Interviewer: The target is a UrcA family protein from Sphingomonas.

Target sequence: MRLNAAMLGMMLLSGCGDAPADEPSIRIEVRTIHPPEAPSPTPTPGLPVDVIAFRLKRDECDQLRGEEPTGPARAAALRYGMERTCTGTDAALRALRQRHAGDPAVIAALAGYDDAIE

Starting minibinder: GLEYLYTEPSPDYREYAFVDERGFVYWFRVRPGDPLPTIIIPEGQPSLSQREARVLMREFLRWYRENA

Predicted starting complex, target first:
């Protein structure tokens, strides 16, 4: 008996290229990160995002560098945190001062950081 | 790649701050009841497509498994 040739053929639909939309959407929020200040009727321009991000990281680095551990677990956490937040900070500060050398607000915002702490 | 900055703890969640080589900032909010972290970007930074968000999420979750 001959085979009914309809035995296969399914493939194609390979739309395998793209997965179906069963993947959950990632929620994305937008945050204002200006420093707190007294209410003002006039908008205050903010710093460039790269400067703000640097200051957040370097401020944690400076805080951790100044903390005395209260025991072995805290000492390990401080070492870990300092490696994560302080590595590369000297080069980052130099690059930002060069990139924004014409911006007086950035010059002022970066003026308080030591040039070399690594 | 993403460089870790700091963790902000709170009673209900934790936020992990990162920066990329362009200076763009990303927070990842991990909340126990949520299936995935929320990505938070500062106002004025370019919006993320879902494809871009998935790339960042994968990188964060790899870091999270290694460091949390």
């Amino acid at each position: 008996m001959r085979l009914n040739a309809a035995m296969l053929g399914m493939m194609l639909l390979s739309g395998c290229g793209d997965a179906p939309a069963d993947e959950p959407s990632i929620r994305i929020e937008v945050r204002t990160i200006h420093p707190p200040e007294a209410p003002s009727p006039t908008p205050t321009p903010g710093l460039p995002v790269d400067v703000i991000a640097f200051r957040l990281k370097r401020d944690e680095c400076d805080q951790l560098r100044g903390e005395e551990p209260t025991g072995p677990a805290r000492a390990a956490a401080l070492r870990y945190g300092m490696e994560r937040t302080c590595t590369g900070t000297d080069a980052a500060l130099r690059a930002l001062r060069q990139r924004h050398a014409g911006d007086p607000a950035v010059i002022a915002a970066l003026a308080g950081y030591d040039d070399a702490i690594e | 790649g993403l460089e870790y900055l700091y963790t902000e703890p709170s009673p209900d969640y934790r936020e992990y701050a990162f920066v990329d080589e362009r200076g763009f900032v990303y927070w990842f909010r991990v909340r126990p009841g949520d299936p995935l972290p929320t990505i938070i970007i500062p106002e004025g930074q370019p919006s993320l497509s879902q494809r871009e968000a998935r790339v960042l999420m994968r990188e964060f979750l790899r870091w999270y498994r290694e460091n949390a």

Designer: Every structure and binding outcome here is computed, not measured.

Interviewer: The first variant changes the binder's Glu43 to Asp, Gln50 to Leu and Asn67 to Tyr. Is it predicted to be better, worse or tied?

Designer: Worse, with no reliable pose. In the starting binder, loop residue Glu43 hydrogen-bonds to target Arg31 and Thr32, and helix residue Gln50 to the backbone of target Ile26. Asp is shorter and Leu's side chain cannot hydrogen-bond, so either might matter. Asn67 has no lasting contact.

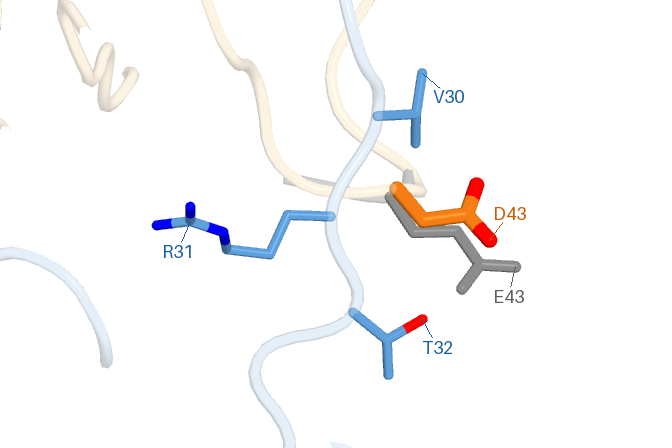
Glu43 to Asp on the earlier pose, near target Val30, Arg31 and Thr32, with the old side chain gray, the new one orange and target residues blue. Throughout, dashed lines are the polar contacts of just the one model drawn; the text counts only contacts that most of the models share.

Interviewer: Consider Tyr4 to Phe and Gly23 to Trp. Do they raise, lower or preserve predicted binding?

Designer: They roughly preserve it. Position 4 stays out of contact. Gly23, in the third strand, grazes target Val49 and Asp50, while Trp rests on target Lys57 in a shifted pose, with no clear gain. The starting binder remains the baseline.

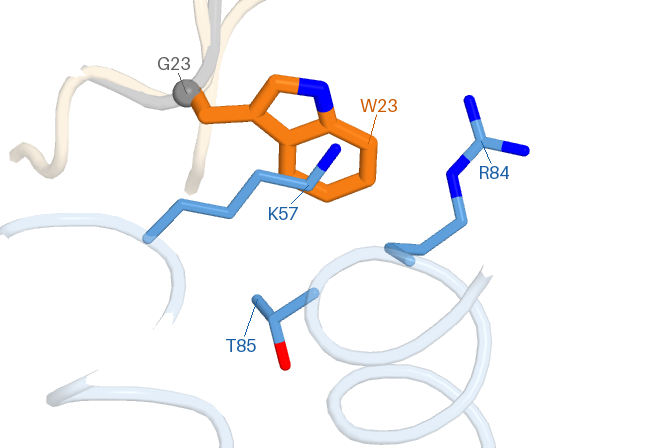
Gly23 to Trp near target Lys57, with the old binder laid onto the new pose.

Interviewer: What would you expect from Pro42 to Asp with Gln45 to Tyr?

Designer: Weaker binding, probably, and the pose becomes uncertain. Pro42, in the fourth strand, sits against target Ile33 and Val49, a hydrophobic patch likely to disfavor a charge. Loop residue Gln45 only brushes that valine, though a bulky Tyr could also contribute.

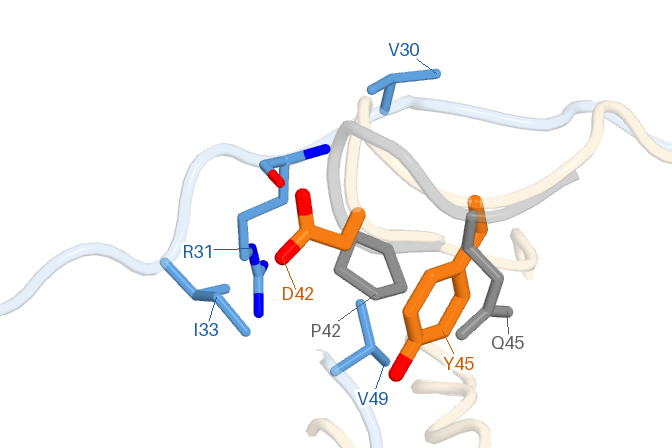
Pro42 to Asp and Gln45 to Tyr on the earlier pose, near target Ile33 and Val49.

Interviewer: With Leu36 to Thr and Ala53 to Asp, is modelled binding tighter or looser than the baseline's?

Designer: Looser, with no dependable placement. Helix residue Ala53 nestles against target Ile26 and Ile28, where burying a carboxylate would plausibly be costly. Loop residue Leu36 lightly touches target Pro24 and Ile26, and Thr offers less hydrophobic surface.

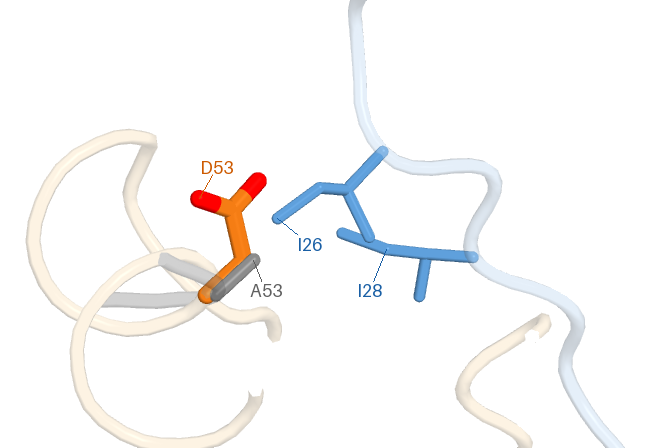
Ala53 to Asp on the earlier pose, beside target Ile26 and Ile28.

Interviewer: Give a verdict on Gly23 to Pro, Ile40 to Pro and Gln50 to Glu: tighter, looser or the same?

Designer: Far looser, by prediction, and no clear pose emerges. Ile40 lies on target Glu29 and Arg31, between two binder residues that pair with the target's backbone. Proline lacks a backbone NH and restricts strand geometry, so either new proline could distort the sheet. Glu50 also lacks the donor that Gln offers the target backbone.

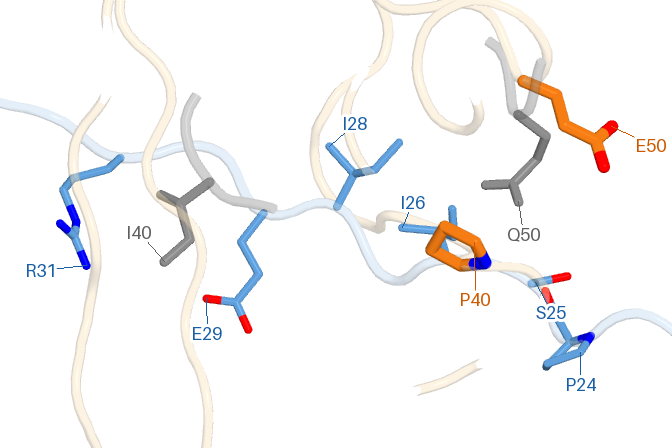
Ile40 to Pro and Gln50 to Glu on the earlier pose, near target Ile26, Glu29 and Arg31.

Interviewer: How would you tag Glu15 to Ala with Met57 to Phe: better, worse or a tie?

Designer: Worse in the prediction, without a trustworthy pose. Ala cannot make the salt bridge from Glu15, in the second strand, to target Arg31. In the helix, rigid Phe may fit target Ile26 less well than flexible Met. The two effects can't be separated.

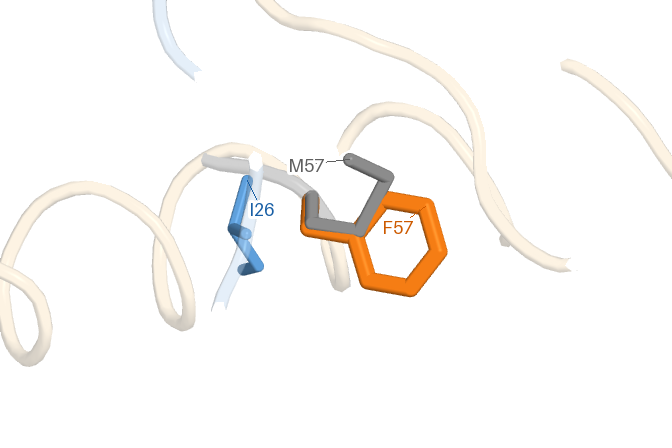
Met57 to Phe on the earlier pose, beside target Ile26.

Interviewer: Take Ser10 to Glu and Pro42 to Leu. Does predicted binding rise, fall or hold?

Designer: It holds, so the baseline stays. The pose shifts, and Leu42 keeps proline's contact with target Ile33 but not with target Val49. Position 10, in the first strand, makes no steady contact either way.

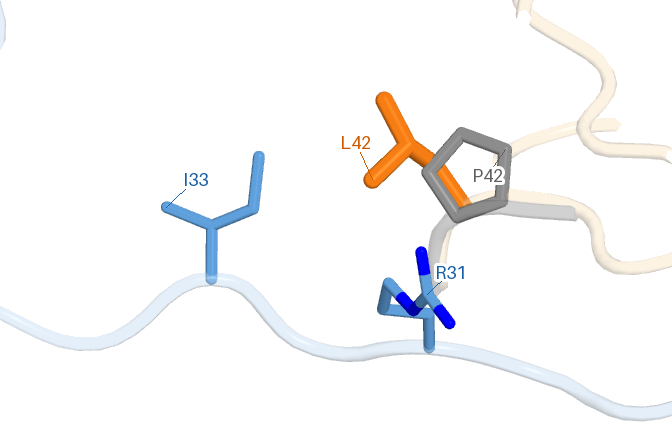
Pro42 to Leu near target Arg31 and Ile33, with the old binder laid onto the new pose.

Interviewer: What should we expect from Glu8 to Asp with Ser10 to Glu?

Designer: Roughly unchanged binding. Both positions start out of contact. In a shifted pose, Asp8 forms a salt bridge with target Arg84 and Glu10 grazes it, but the binder's Pro42 leaves target Ile33. The gain and loss may cancel.

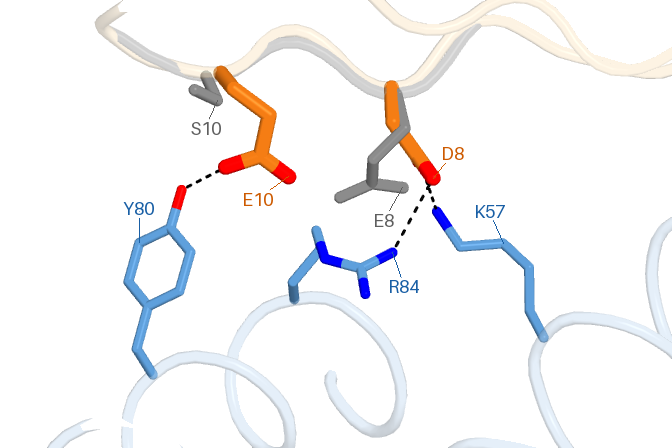
Glu8 to Asp and Ser10 to Glu near target Lys57, Tyr80 and Arg84, with the old binder laid onto the new pose.

Interviewer: Do Glu3 to Arg and Pro42 to Leu make the modelled grip tighter or looser?

Designer: Much tighter, and this becomes the baseline. Leu42 holds target Ile33, while the pose shifts to bring the first strand against a target helix. Arg3, unlike Glu, lies on target Val49. The binder's Leu5 gains target Val49 and Ile52, and its Tyr6 gains target Ala53. That added hydrophobic packing probably helps. Leu42 only tied alongside Glu10, so the gain may need Arg3 or the pair.

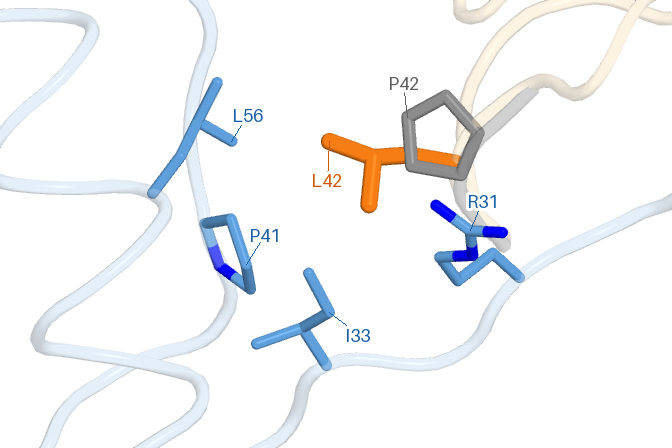
Pro42 to Leu near target Arg31, Ile33 and Leu56, with the old binder laid onto the new pose.

Interviewer: Your verdict on Val25 to Tyr, Trp27 to Tyr and Leu48 to Ile?

Designer: Far looser predicted binding, with the pose unresolved. In the third strand, Val25 and Trp27 both press on target Leu56, and Trp27 also covers target Arg31 and Ile33. Loop residue Leu48 meets target Ile28. Reshaping all three probably spoils a close fit.

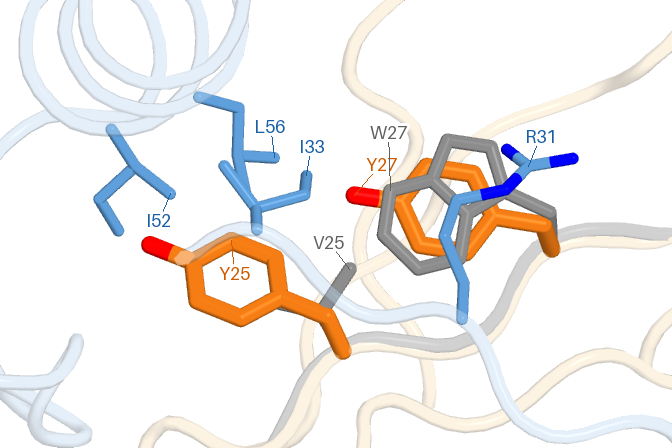
Trp27 to Tyr and Val25 to Tyr on the earlier pose, near target Arg31, Ile33 and Leu56.

Interviewer: Better, worse or tied for Pro9 to Val with Ser10 to Glu?

Designer: Predicted better, and both are carried forward. Where Ser made no stable contact, Glu10 leans on and hydrogen-bonds to target Tyr80 and forms a salt bridge with target Arg84. Glu10 brought no clear gain earlier, so it may depend on the new pose or on Val9, which stays out of contact but could regularize the strand.

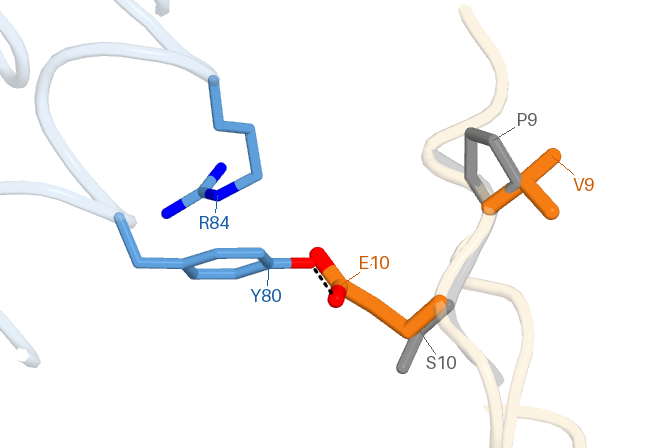
Ser10 to Glu and Pro9 to Val near target Tyr80 and Arg84.

Interviewer: Consider Glu43 to Gln, Arg54 to Gln and Ala68 to Leu. Which way does predicted binding go?

Designer: Down. Gln43 keeps Glu's contacts with target Val30, Arg31 and Thr32, and position 68, at the chain's end, stays off the target. In the helix, Gln54 retains target Ile26 but loses arginine's salt bridge to target Glu23, one possible cause.

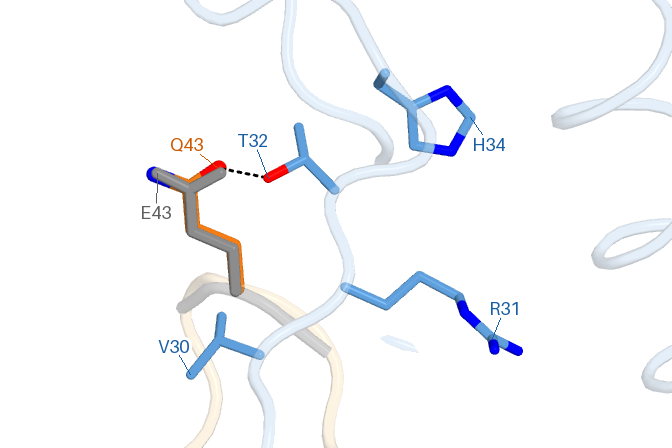
Glu43 to Gln near target Val30, Arg31 and Thr32.

Interviewer: And what would you expect from Glu21 to Asp, Arg54 to Gln and Ala68 to Leu?

Designer: Weaker binding, likely. Loop position 21 just skims target Pro45 either way, and the bridge to target Glu23 disappears again. Suspicion falls on the shared changes, Gln54 and Leu68, without distinguishing them.

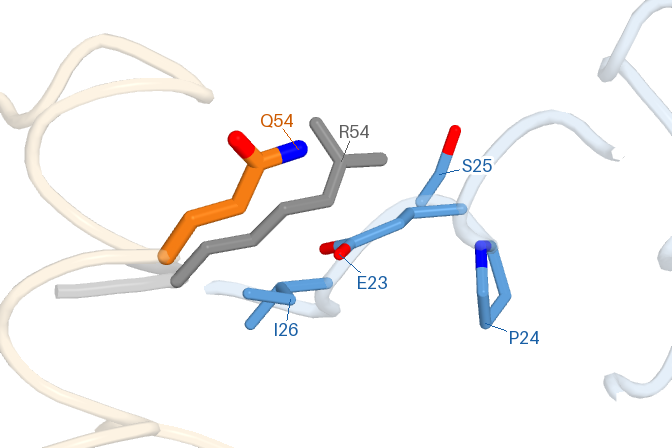
Arg54 to Gln near target Glu23 and Ile26.

Interviewer: Is a variant with Phe24 to His, Glu43 to Gln and Gln50 to Ser modelled as tighter or looser?

Designer: Tighter, making it the new baseline, though the contacts don't explain why. Position 24, in the third strand, stays off the target, and Gln43 preserves its contacts. Ser50 gives up target Ser25 and Ile26, while the binder's Val19 and Ala53 lose target Ile52 and Ile28, respectively.

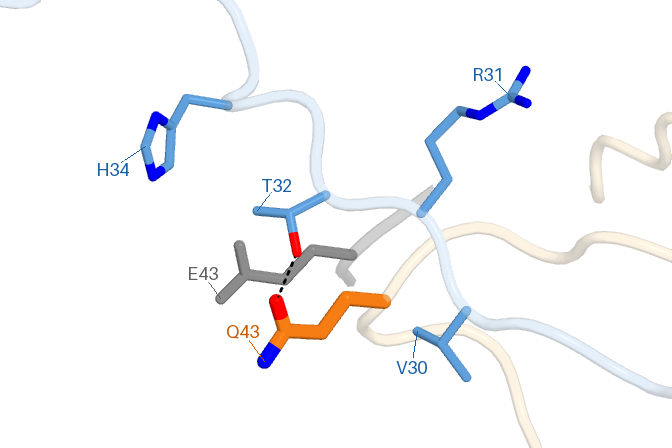
Glu43 to Gln beside target Val30, Arg31, Thr32 and His34.

Interviewer: What's the verdict on Glu8 to Asp with Leu42 back to Pro?

Designer: Far looser, as computed. Glu8 forms a salt bridge with target Lys57 and rests on target Arg84, while Asp8 bridges to both. Pro42, however, loses leucine's hold on target Ile33 and only grazes target Val30 and Arg31. That lost packing is the likelier cause.

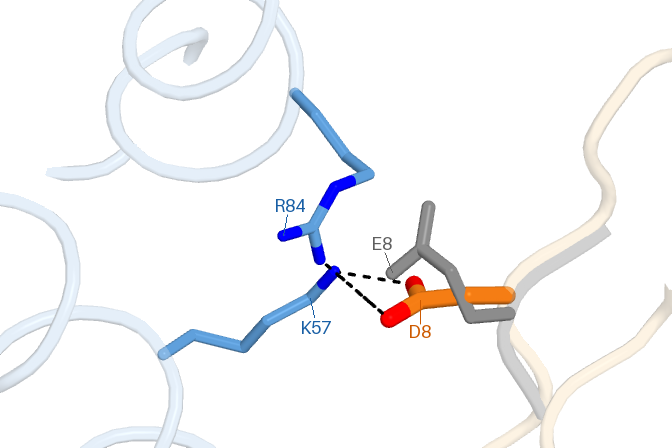
Glu8 to Asp near target Lys57 and Arg84.

Interviewer: Tag Ser50 back to Gln with Ala68 to Leu: better, worse or a tie?

Designer: Predicted to be much worse, which the contacts don't account for. Gln50 regains target Ser25 and the hydrogen bond to target Ile26, and the binder's Ala53 recovers target Ile28. Leu68 remains out of contact, yet it has accompanied a loss each time, so either change could be responsible.

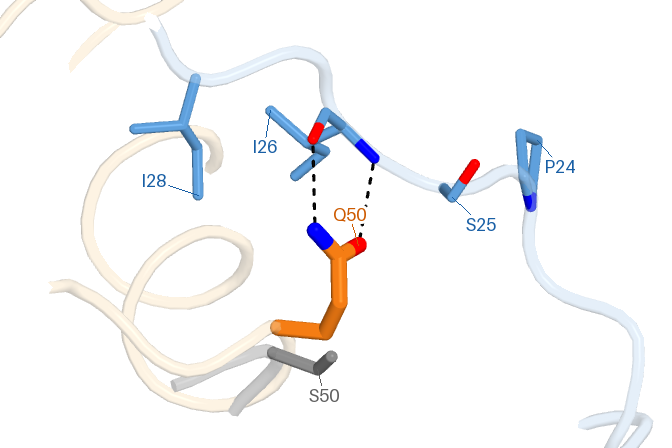
Ser50 to Gln near target Ser25, Ile26 and Ile28, with the old binder laid onto the new pose.

Interviewer: Do Glu8 to Asp and Arg54 to Gln raise, lower or preserve predicted binding?

Designer: They about preserve it, and neither is kept. Asp8 again bridges to target Lys57 and Arg84. In this baseline Arg54 only contacts target Ile26, so there is no salt bridge to lose, and Gln adds a hydrogen bond to target Glu23. The tie points toward Pro42 and Leu68 in the earlier losses, without proving it.

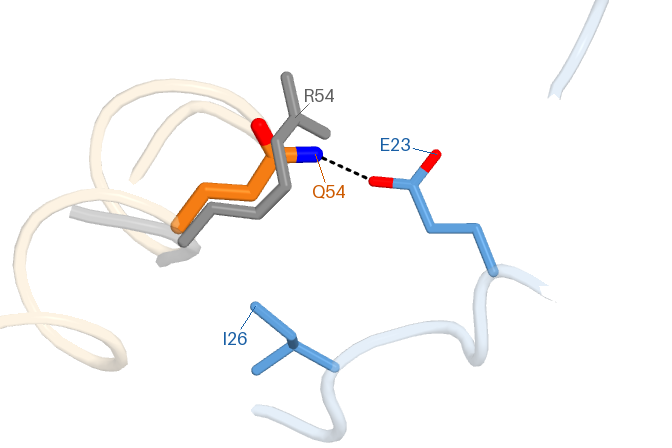
Arg54 to Gln beside target Glu23 and Ile26.

Interviewer: What would you expect from Glu10 to Arg, Arg22 to Gln and Asp34 to Lys?

Designer: Much weaker binding, probably, with no settled pose. Glu10 hydrogen-bonds to target Tyr80, near target Arg84, and loop residue Asp34 pairs with target Arg27. Both reversals would put positive charge near arginines, so repulsion is plausible. Arg22 has only a glancing contact with target Pro45.

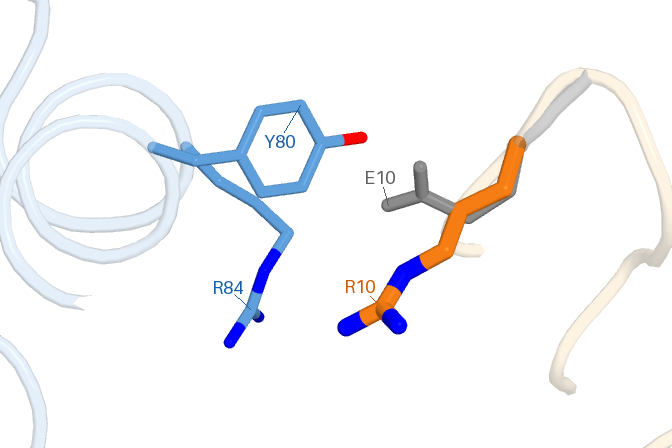
Glu10 to Arg on the earlier pose, near target Tyr80 and Arg84.

Interviewer: Which design comes out best overall?

Designer: The one carrying Glu3 to Arg, Pro9 to Val, Ser10 to Glu, Phe24 to His, Pro42 to Leu, Glu43 to Gln and Gln50 to Ser. It is predicted to bind far better than the start, with a confidently modelled interface.

Its sequence: GLRYLYTEVEPDYREYAFVDERGHVYWFRVRPGDPLPTIIILQGQPSLSSREARVLMREFLRWYRENA

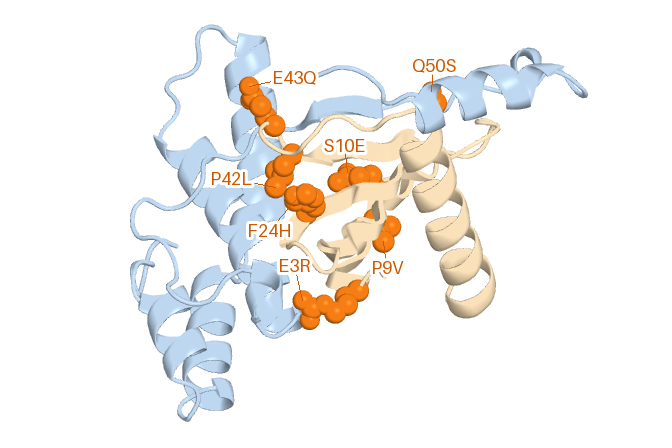
The whole final complex, with the target pale blue, the binder pale orange and side chains that differ from the start as orange spheres.

Interviewer: What does this target want from a binder?

Designer: The predictions favor a strand that pairs with the target's backbone from Arg27 to Arg31, through binder Ile39, Ile41 and Gln43, with hydrophobic packing around it. Binder Leu42 and Trp27 cover target Ile33. Binder Leu48 meets target Ile28, and binder Ala53 and Met57 meet target Ile26. Binder Arg3, Leu5, Tyr6 and Val25 line the target helix from Val49 to Lys57.

They also favor acidic side chains at binder positions 8, 10, 15 and 34, facing target Lys57, Tyr80, Arg31 and Arg27, respectively, and a small Ser at binder position 50.

They disfavor proline in the pairing strand, charges on the hydrophobic patches, reshaping binder Val25 and Trp27, reversing the acidic charges, and possibly Leu68. These changes all came in combinations, so each individual preference is an inference.